# Nanobody substitutions at the interface with Alba

The starting design is a 122-residue nanobody that lies across a mostly helical face of Alba, a DNA/RNA-binding protein from Candidatus Woesearchaeota.

Target: MQGNLFVGTKPVMNYVTGLVMQLTTKGATTVTVKARGKFISKAVDIAEVATKRFLQGQAKISDITTNSESFKNADGKDVTVSTITITVSKI

Starting binder: QWQLVESGGGLVQAGGSLRLSCTASGFTVSDFFSGWYRQTAGNEREWVAFITPSGKTIYADSVKGRFTISRDNAKNTVYLQMNSLKPEDTAVYYCAAFKFPGDSVAGLRSYWGQGTPVTVSS

Computed backbone of the complex, before any changes:
């Protein structure tokens, strides 16, 4: 079973709690932690804290991928944004 | 001065029960994720159970149904009730508390107790 977590403006503790709950109570064996642009560093922090501090011996980061996404905004201009997908897996 | 002090460890026969206590001083434990870790000789420490600030409880698979974490906010104390103990539960048990006082991982506050040994004999 796979979970997802999209990182944005909520406090770090909300995201860490959500990740921990998905892996423990909600039965997910993997959770993808996703972020765009300025939230990429926050996503890395959340995944590291959850696996190295909170869930020692029980979860790990199993994959990290990055991408670029391009689209036209409401004004018709091309916009490119970097993305990250971090896979956190139960051990 | 910030402190976590564990108590309640000891020797117990398999199938028995123990209740561990962890009393915080210098901070309000209910503002933190708090819980228990354990470590056997020669191995890395592993997570056992958490209680969240809102009071939700979370357990490692190996202890679900046997261990219960709880908190008494008036006593600033977290408990681990350990039932149906097995020899593989033998470890030093550590109390820990974690909080981010802002929106930054750099501000992580973490406190650890000194540990309380638990031995489960066959």
């Amino acid at each position: 079973m796979q979970g997802n977590l999209f990182v944005g403006t909520k406090p770090v503790m909300n995201y860490v709690t959500g990740l921990v709950m998905q892996l423990t109570t909600k039965g997910a064996t993997t959770v993808t932690v996703k972020a765009r642009g300025k939230f990429i560093s926050k996503a890395v922090d959340i995944a590291e804290v959850a696996t190295k501090r909170f869930l020692q011996g029980q979860a790990k980061i199993s994959d990290i991928t990055t991408n670029s996404e391009s689209f036209k905004n409401a004004d018709g201009k091309d916009v490119t944004v970097s993305t990250i997908t971090i896979t956190v897996s139960k051990i | 001065q910030w402190q976590l002090v564990e108590s309640g460890g000891g020797l117990v026969q398999a199938g028995g029960s123990l209740r561990l206590s962890c009393t915080a001083s210098g901070f309000t434990v209910s503002d933190f994720f708090s819980g228990w870790y354990r470590q056997t000789a020669g191995n890395e420490r592993e997570w056992v159970a958490f209680i969240t600030p809102s009071g939700k409880t979370i357990y490692a698979d190996s202890v679900k149904g046997r261990f219960t974490i709880s908190r008494d906010n008036a006593k600033n104390t977290v408990y681990l009730q350990m039932n149906s103990l097995k020899p593989e539960d033998t470890a030093v048990y550590y109390c820990a508390a974690f909080k981010f006082p802002g929106d930054s991982v750099a501000g992580l506050r973490s406190y650890w107790g000194q540990g309380t040994p638990v031995t489960v004999s066959s």

All structures and outcomes here are computed, and none has been tested experimentally. Numbering is sequential along each chain and follows no antibody scheme.

The binder's Phe33, Phe50, Phe98 and Phe100 gather around target Phe54. CDR2 rests against target Met21 and Thr24, while CDR3 reaches the helix carrying target Lys42, Asp45, Val49 and Arg53. In the framework, Tyr37 and Trp47 hydrogen-bond to the target backbone, and Asp61 pairs with target Lys90.

Each variant makes substitutions in the incumbent, the best binder so far.

## CDR1 and CDR2 along the target's Met21 helix

Variant 1 makes F33Y in CDR1, where phenylalanine touches target Met13, Thr17 and Phe54. Predicted affinity decreases. Tyrosine keeps the other contacts but loses Thr17, and binder Trp47 stops packing against target Gln58, so looser packing may be the cost.

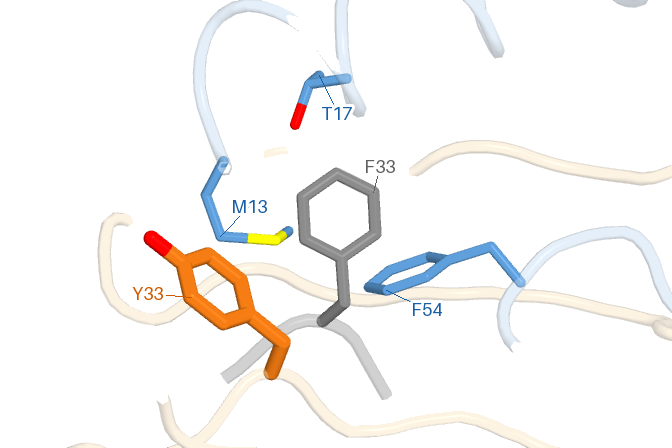
F33Y beside target Met13, Thr17 and Phe54, with the old side chain gray, the new one orange and the target blue. Here and below, any dashes link polar atoms that lie close in one sampled model; the description keeps to bonds found in a majority of the models.

Variant 2 makes I58F in CDR2, replacing an isoleucine that lies against target Met21 and Thr24. Predicted affinity increases, and this becomes the incumbent. The ring covers target Thr17, Val20 and Met21, and binder Trp47 gains contact with target Phe54. A broad nonpolar face probably suits this hydrophobic stretch of helix.

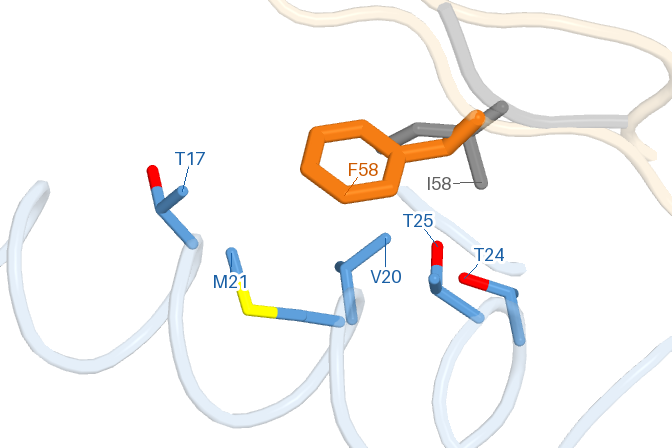
I58F beside target Thr17, Val20, Met21 and Thr24.

## CDR2 and CDR3 across the target helices

Variant 3 combines T52L, F58Y and V105G. Binder Thr52 has no stable contact, Phe58 covers the target's Met21 patch, and Val105 meets target Asp45 and Val49. Predicted affinity decreases sharply, and no reliable pose emerges. Glycine may leave a packing gap and loosen CDR3, though its effect is not isolated.

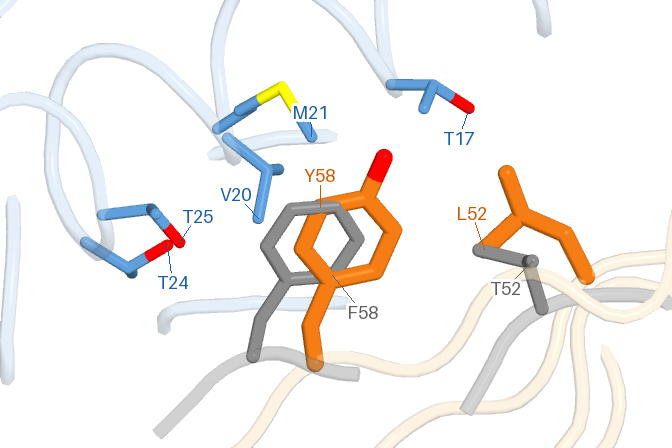
F58Y and T52L with target Thr17, Val20 and Met21.

Variant 4 alters CDR3 with F100H, G102E, L108S and S110R. Binder Phe100 touches target Met13, Val49 and Phe54, and Gly102 has no consistent partner. Binder Leu108 leans on target Arg53, which Ser110 only grazes. The result is a large decrease in predicted affinity. The binder cannot be placed with confidence, so the loss of hydrophobic side chains is only a plausible cause.

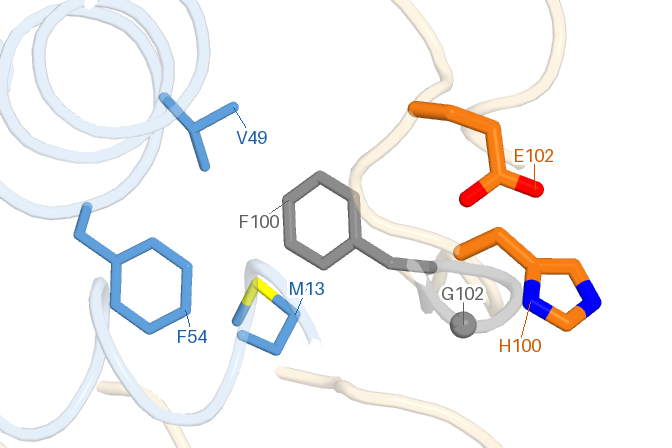
F100H and G102E with target Met13, Val49 and Phe54.

Variant 5 carries F58H, S104M and V105N. The outgoing residues respectively cover the target's Met21 patch, brush its Val12, and contact its Asp45 and Val49. Predicted affinity decreases steeply, leaving the pose uncertain. Polar groups may be poor replacements at these packing positions.

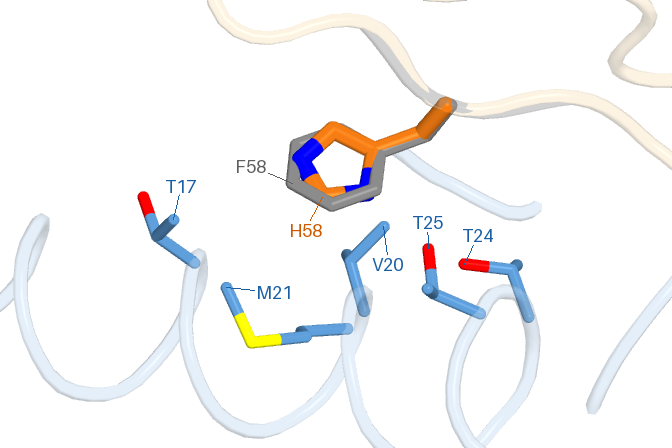
F58H overlaid on the earlier design's pose, near target Thr17, Val20 and Met21.

Variant 6 brings together F50V, F58P, G102A and D103E. Binder Phe50 touches target Phe54, Phe58 covers the Met21 patch, Gly102 is unengaged, and Asp103 forms a salt bridge with target Lys42. Predicted affinity decreases. Val50 loses contact, Pro58 trades target Thr17 for Thr24, and Glu103 loses the bridge. These changes apparently outweigh a new backbone hydrogen bond between Ala102 and target Val12.

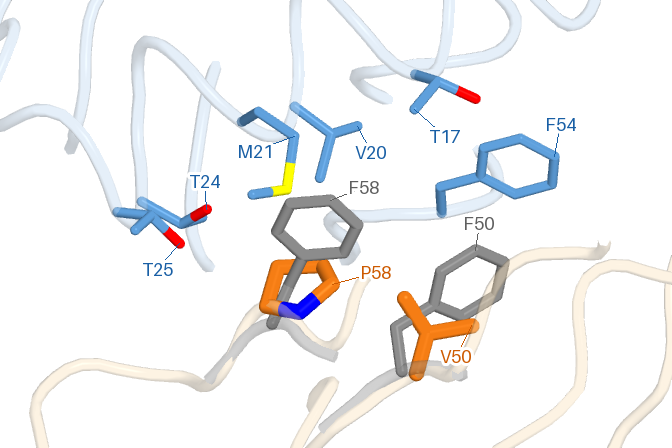
F58P and F50V with target Val20, Met21, Thr24 and Phe54.

Variant 7 introduces F100M, V105I and S110E. Binder Phe100 sits against target Met13, Val49 and Phe54, Val105 against target Asp45 and Val49, and Ser110 just within reach of target Arg53. Predicted affinity increases, and all three substitutions are carried forward. Met100 exchanges target Phe54 for Val12, while Ile105 retains the packing and adds a hydrogen bond from its backbone to Asp45. Glu110 forms a salt bridge with Arg53, which binder Phe98 now also touches. Charge pairing and a closer hydrophobic fit could both contribute.

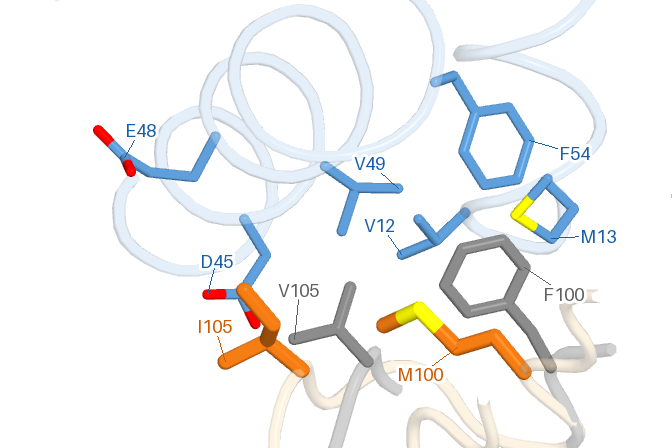
F100M and V105I with target Val12, Met13, Asp45 and Val49.

Variant 8 makes F58Y, S104N and I105N. Binder Phe58 covers the Met21 patch, Ser104 grazes target Asp45, and Ile105 engages target Asp45 and Val49. Predicted affinity decreases greatly. Tyr58 preserves the ring's contacts, but Asn105 hardly reaches Asp45, Asn104 has no stable partner, and binder Arg45 loses a hydrogen bond to target Gln56. The contacts point toward position 105 without proving it responsible.

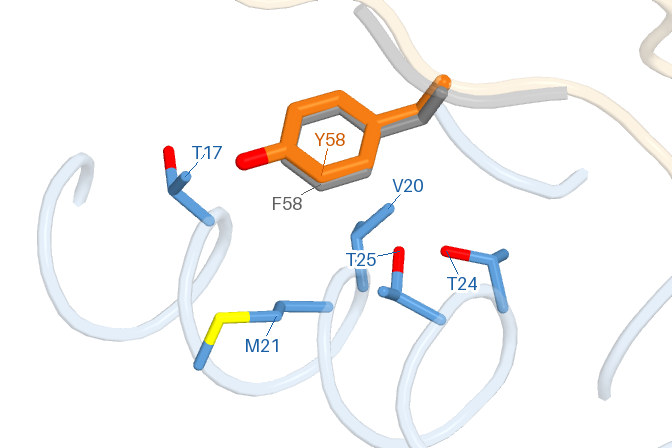
F58Y beside target Thr17, Val20 and Met21.

## CDR1 at target Met13, and the neighboring loops

Variant 9 repeats F33Y in the present incumbent, whose Phe33 touches target Met13 and Phe54. Predicted affinity is essentially unchanged, and the incumbent stays. Tyrosine makes the same contacts. Unlike in variant 1, this position has no contact with target Thr17 to lose, which may explain the difference.

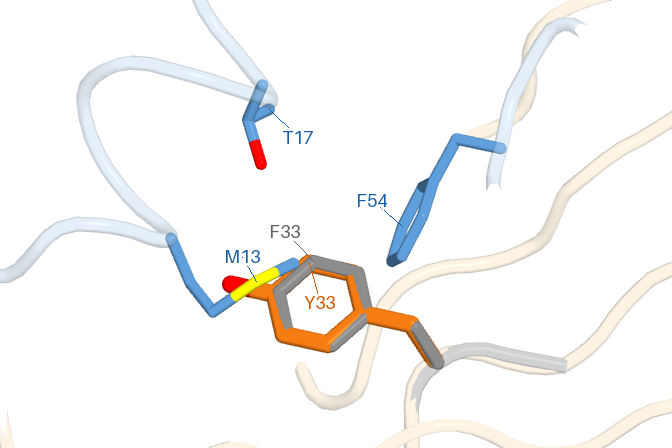
F33Y with target Met13, Thr17 and Phe54.

Variant 10, F33P, removes the same aromatic ring from target Met13 and Phe54. Predicted affinity holds about level, so Phe33 remains. Proline reaches both residues, suggesting that aromaticity is dispensable here.

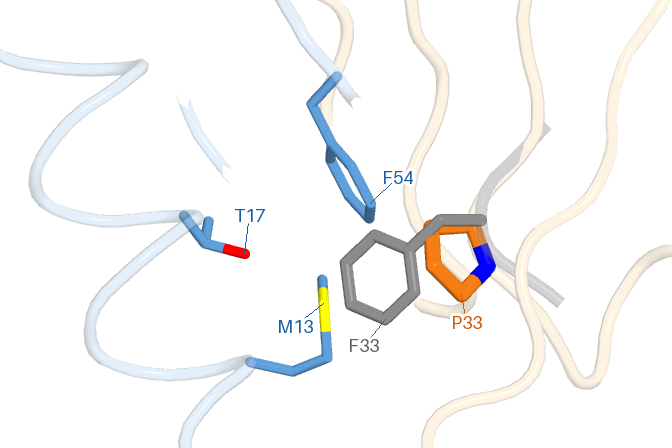
F33P with target Met13, Thr17 and Phe54.

Variant 11 combines F58I, G102M and L108Y, at positions that respectively cover the target's Met21 patch, brush its Val12 and lean on its Arg53. Predicted affinity decreases. Ile58 misses target Val20, Met102 finds no lasting contact, and Tyr108 stays on Arg53. Binder Arg45 and Trp47 lose hydrogen bonds to target Gln56, and Trp47 trades target Phe54 for Val20. The result fits the earlier preference for Phe58, although the other substitutions may contribute.

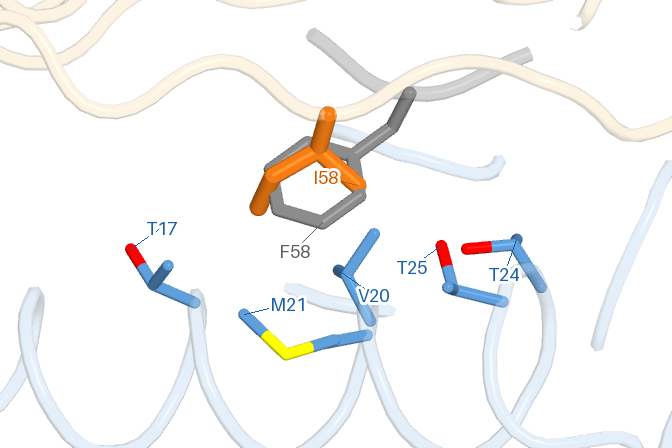
F58I beside target Thr17, Val20 and Met21.

Variant 12 makes S104N alone, where serine lightly touches target Asp45. There is no appreciable change in predicted affinity, and serine is retained. Asparagine makes no stable contact, so this position seems peripheral, and variant 8's decrease more likely comes from its other substitutions.

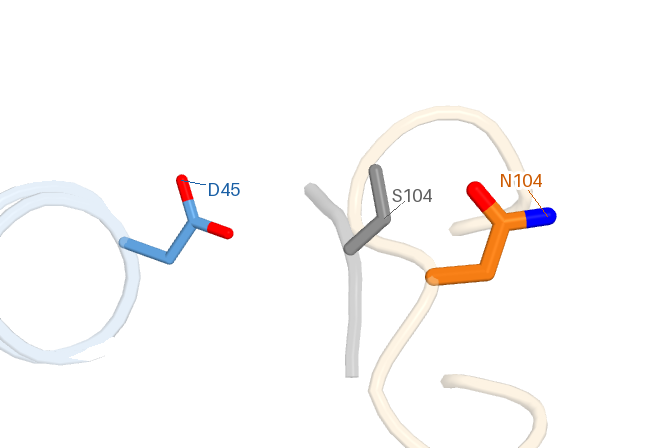
S104N near target Asp45.

Variant 13 carries F33N, I105K and L108Y. Binder Phe33 contacts target Met13 and Phe54, Ile105 target Asp45 and Val49, and Leu108 target Arg53. Predicted affinity decreases sharply, with no dependable pose. Despite the nearby aspartate, lysine may be costly to bury against Val49.

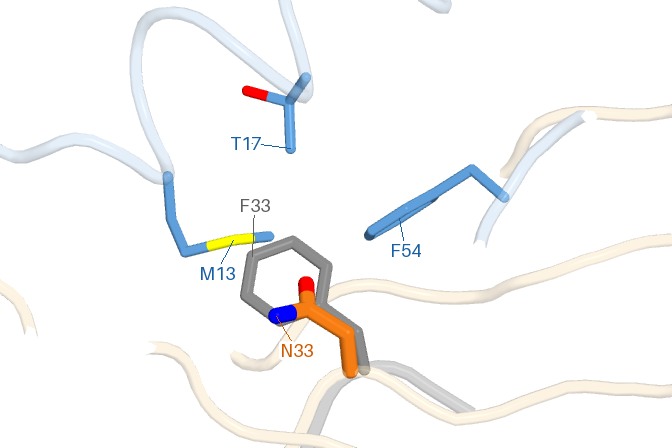
F33N with target Met13, Thr17 and Phe54.

Variant 14 makes F33V, M100I and I105L. Binder Phe33 meets target Met13 and Phe54, Met100 meets target Val12, Met13 and Val49, and Ile105 meets target Asp45 and Val49. Predicted affinity stays about the same, and the incumbent stands. The replacements preserve all these contacts. Elsewhere, binder Gly102 gains a backbone hydrogen bond with target Val12, and Leu108 leaves target Arg53. These sites appear to accept several nonpolar shapes.

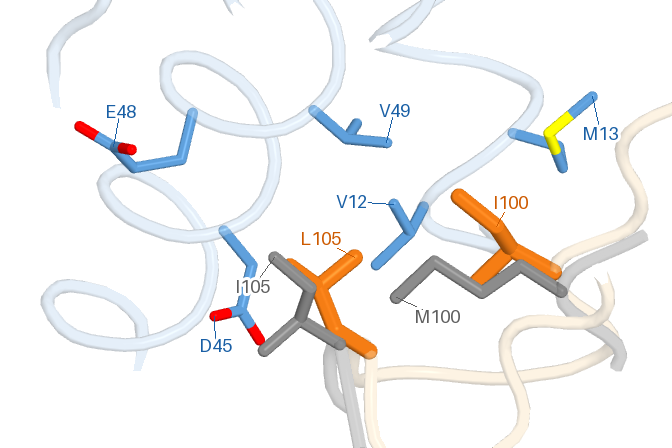
M100I and I105L with target Val12, Met13, Asp45 and Val49.

## Around target Arg53 and Phe54

Variant 15 introduces F50I, F58D, F98M and S104D. Binder Phe50 and Phe98 touch target Phe54, with Phe98 also on target Arg53. Binder Phe58 covers the Met21 patch, and Ser104 grazes target Asp45. A large decrease in predicted affinity follows. Ile50 and Met98 keep their partners, Asp104 has none, and Asp58 leaves the patch to hydrogen-bond with target Thr24 and Thr25. Those bonds probably do not repay the lost hydrophobic cover.

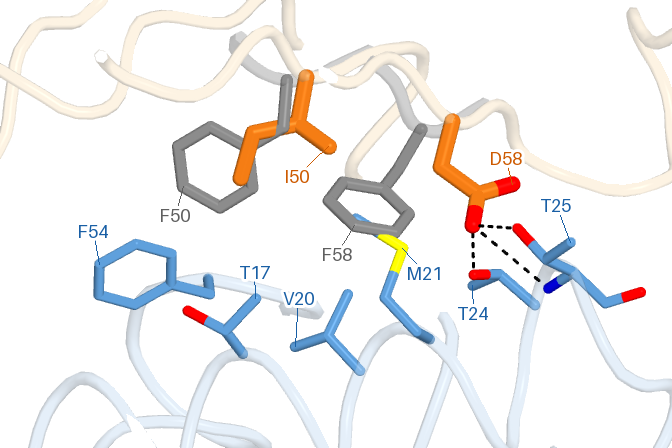
F58D and F50I with target Met21, Thr24, Thr25 and Phe54.

Variant 16 combines S104R, I105V, L108D and E110F. Binder Ser104 skims target Asp45, Ile105 engages target Asp45 and Val49, and Leu108 and Glu110 hold target Arg53 by packing and charge. Predicted affinity decreases steeply, and the pose is unresolved. Valine served at 105 in earlier incumbents, so disruption around Arg53 or the added arginine seems a likelier cause.

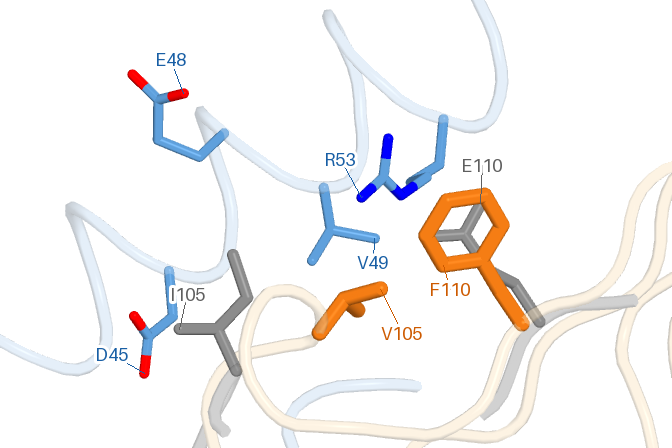
I105V and E110F with target Asp45, Val49 and Arg53.

Variant 17 makes F50M, F58D, D103E and E110N. The two phenylalanines cover target Phe54 and the Met21 patch. Binder Asp103 engages target Val12 and Lys42, and Glu110 pairs with target Arg53. Predicted affinity decreases greatly. Met50 keeps Phe54 and adds target Val20, but Asp58 again turns to target Thr24 and Thr25. Glu103 retains only its salt bridge, and Asn110 scarcely reaches Arg53. Lost packing and lost charge pairing may both matter.

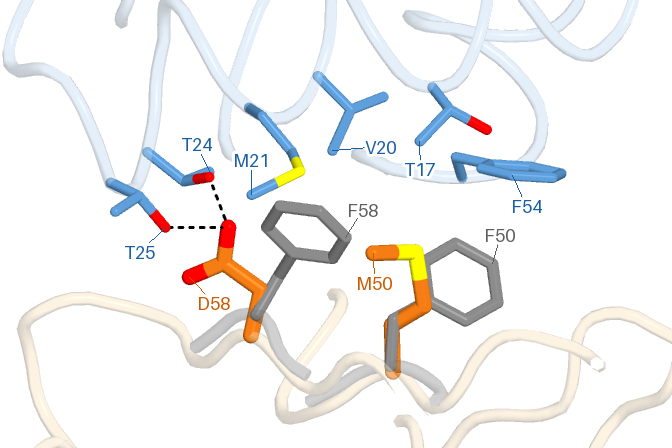
F58D and F50M with target Val20, Thr24, Thr25 and Phe54.

Variant 18 makes F33N alone, at the contact with target Met13 and Phe54. Predicted affinity is little changed, and the incumbent is kept. Asparagine touches only Phe54, while binder Glu46 gains contact with target Gly57. This tolerance suggests that variant 13 suffers mainly from its CDR3 substitutions.

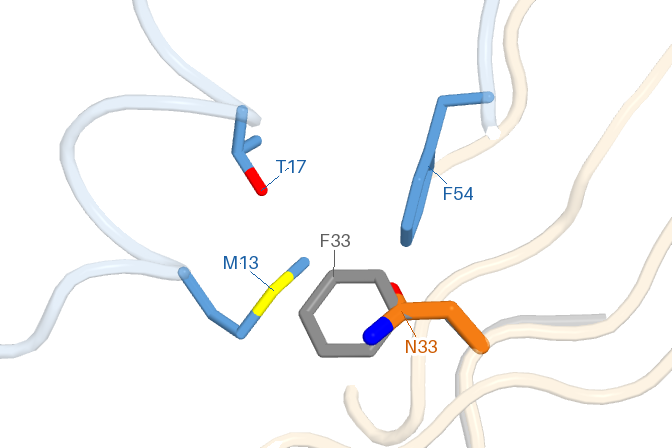
F33N beside target Met13, Thr17 and Phe54.

Variant 19 carries F33Y, K56L, F98Y and G107Y. Binder Phe33 touches target Met13 and Phe54, Lys56 grazes target Met21, Phe98 lies on target Arg53 and Phe54, and Gly107 has no stable contact. Predicted affinity increases, and all four substitutions are kept. Tyr98 preserves the packing and adds a hydrogen bond to the Arg53 backbone, while contacts at the other three positions are unchanged. That bond is a plausible source of the gain, but no variant isolates it.

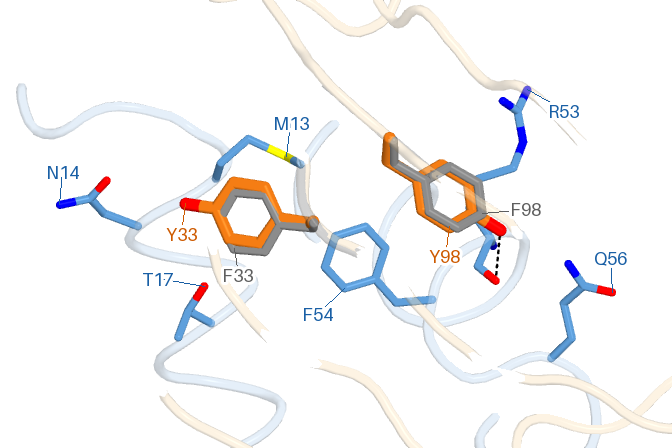
F98Y and F33Y with target Met13, Arg53 and Phe54.

## The whole interface

Variant 19 is the best design overall, with a confidently modelled interface and a large increase in predicted affinity over the start. It carries F33Y, K56L, I58F, F98Y, F100M, V105I, G107Y and S110E.

Final binder: QWQLVESGGGLVQAGGSLRLSCTASGFTVSDFYSGWYRQTAGNEREWVAFITPSGLTFYADSVKGRFTISRDNAKNTVYLQMNSLKPEDTAVYYCAAYKMPGDSIAYLREYWGQGTPVTVSS

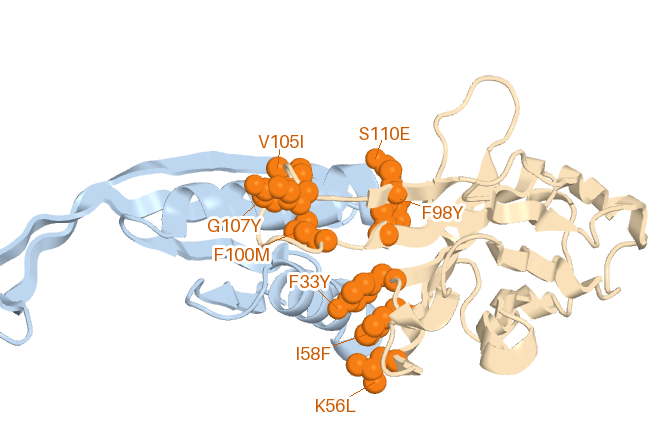
The final complex, with the target pale blue, the binder pale orange and side chains that differ from the start as orange spheres.

The predictions favor hydrophobic cover of both target helices, supported by well-placed polar contacts. Binder position 58 does best with phenylalanine over target Thr17, Val20 and Met21. Positions 100 and 105 suit nonpolar side chains near target Val49, such as methionine or isoleucine at 100 and isoleucine or leucine at 105. Around target Arg53 and Phe54, the favored binder has Phe50, Tyr98, Leu108 and an acidic Glu110. It also retains Asp103 against target Lys42, along with the framework contacts of Tyr37, Trp47 and Asp61. Position 33 is permissive in the later designs.

The predictions disfavor variants with glycine, asparagine or lysine at 105, polar replacements at 58 or 108, or broken salt bridges. Because these changes always come with others, they mark risks whose individual costs remain unknown.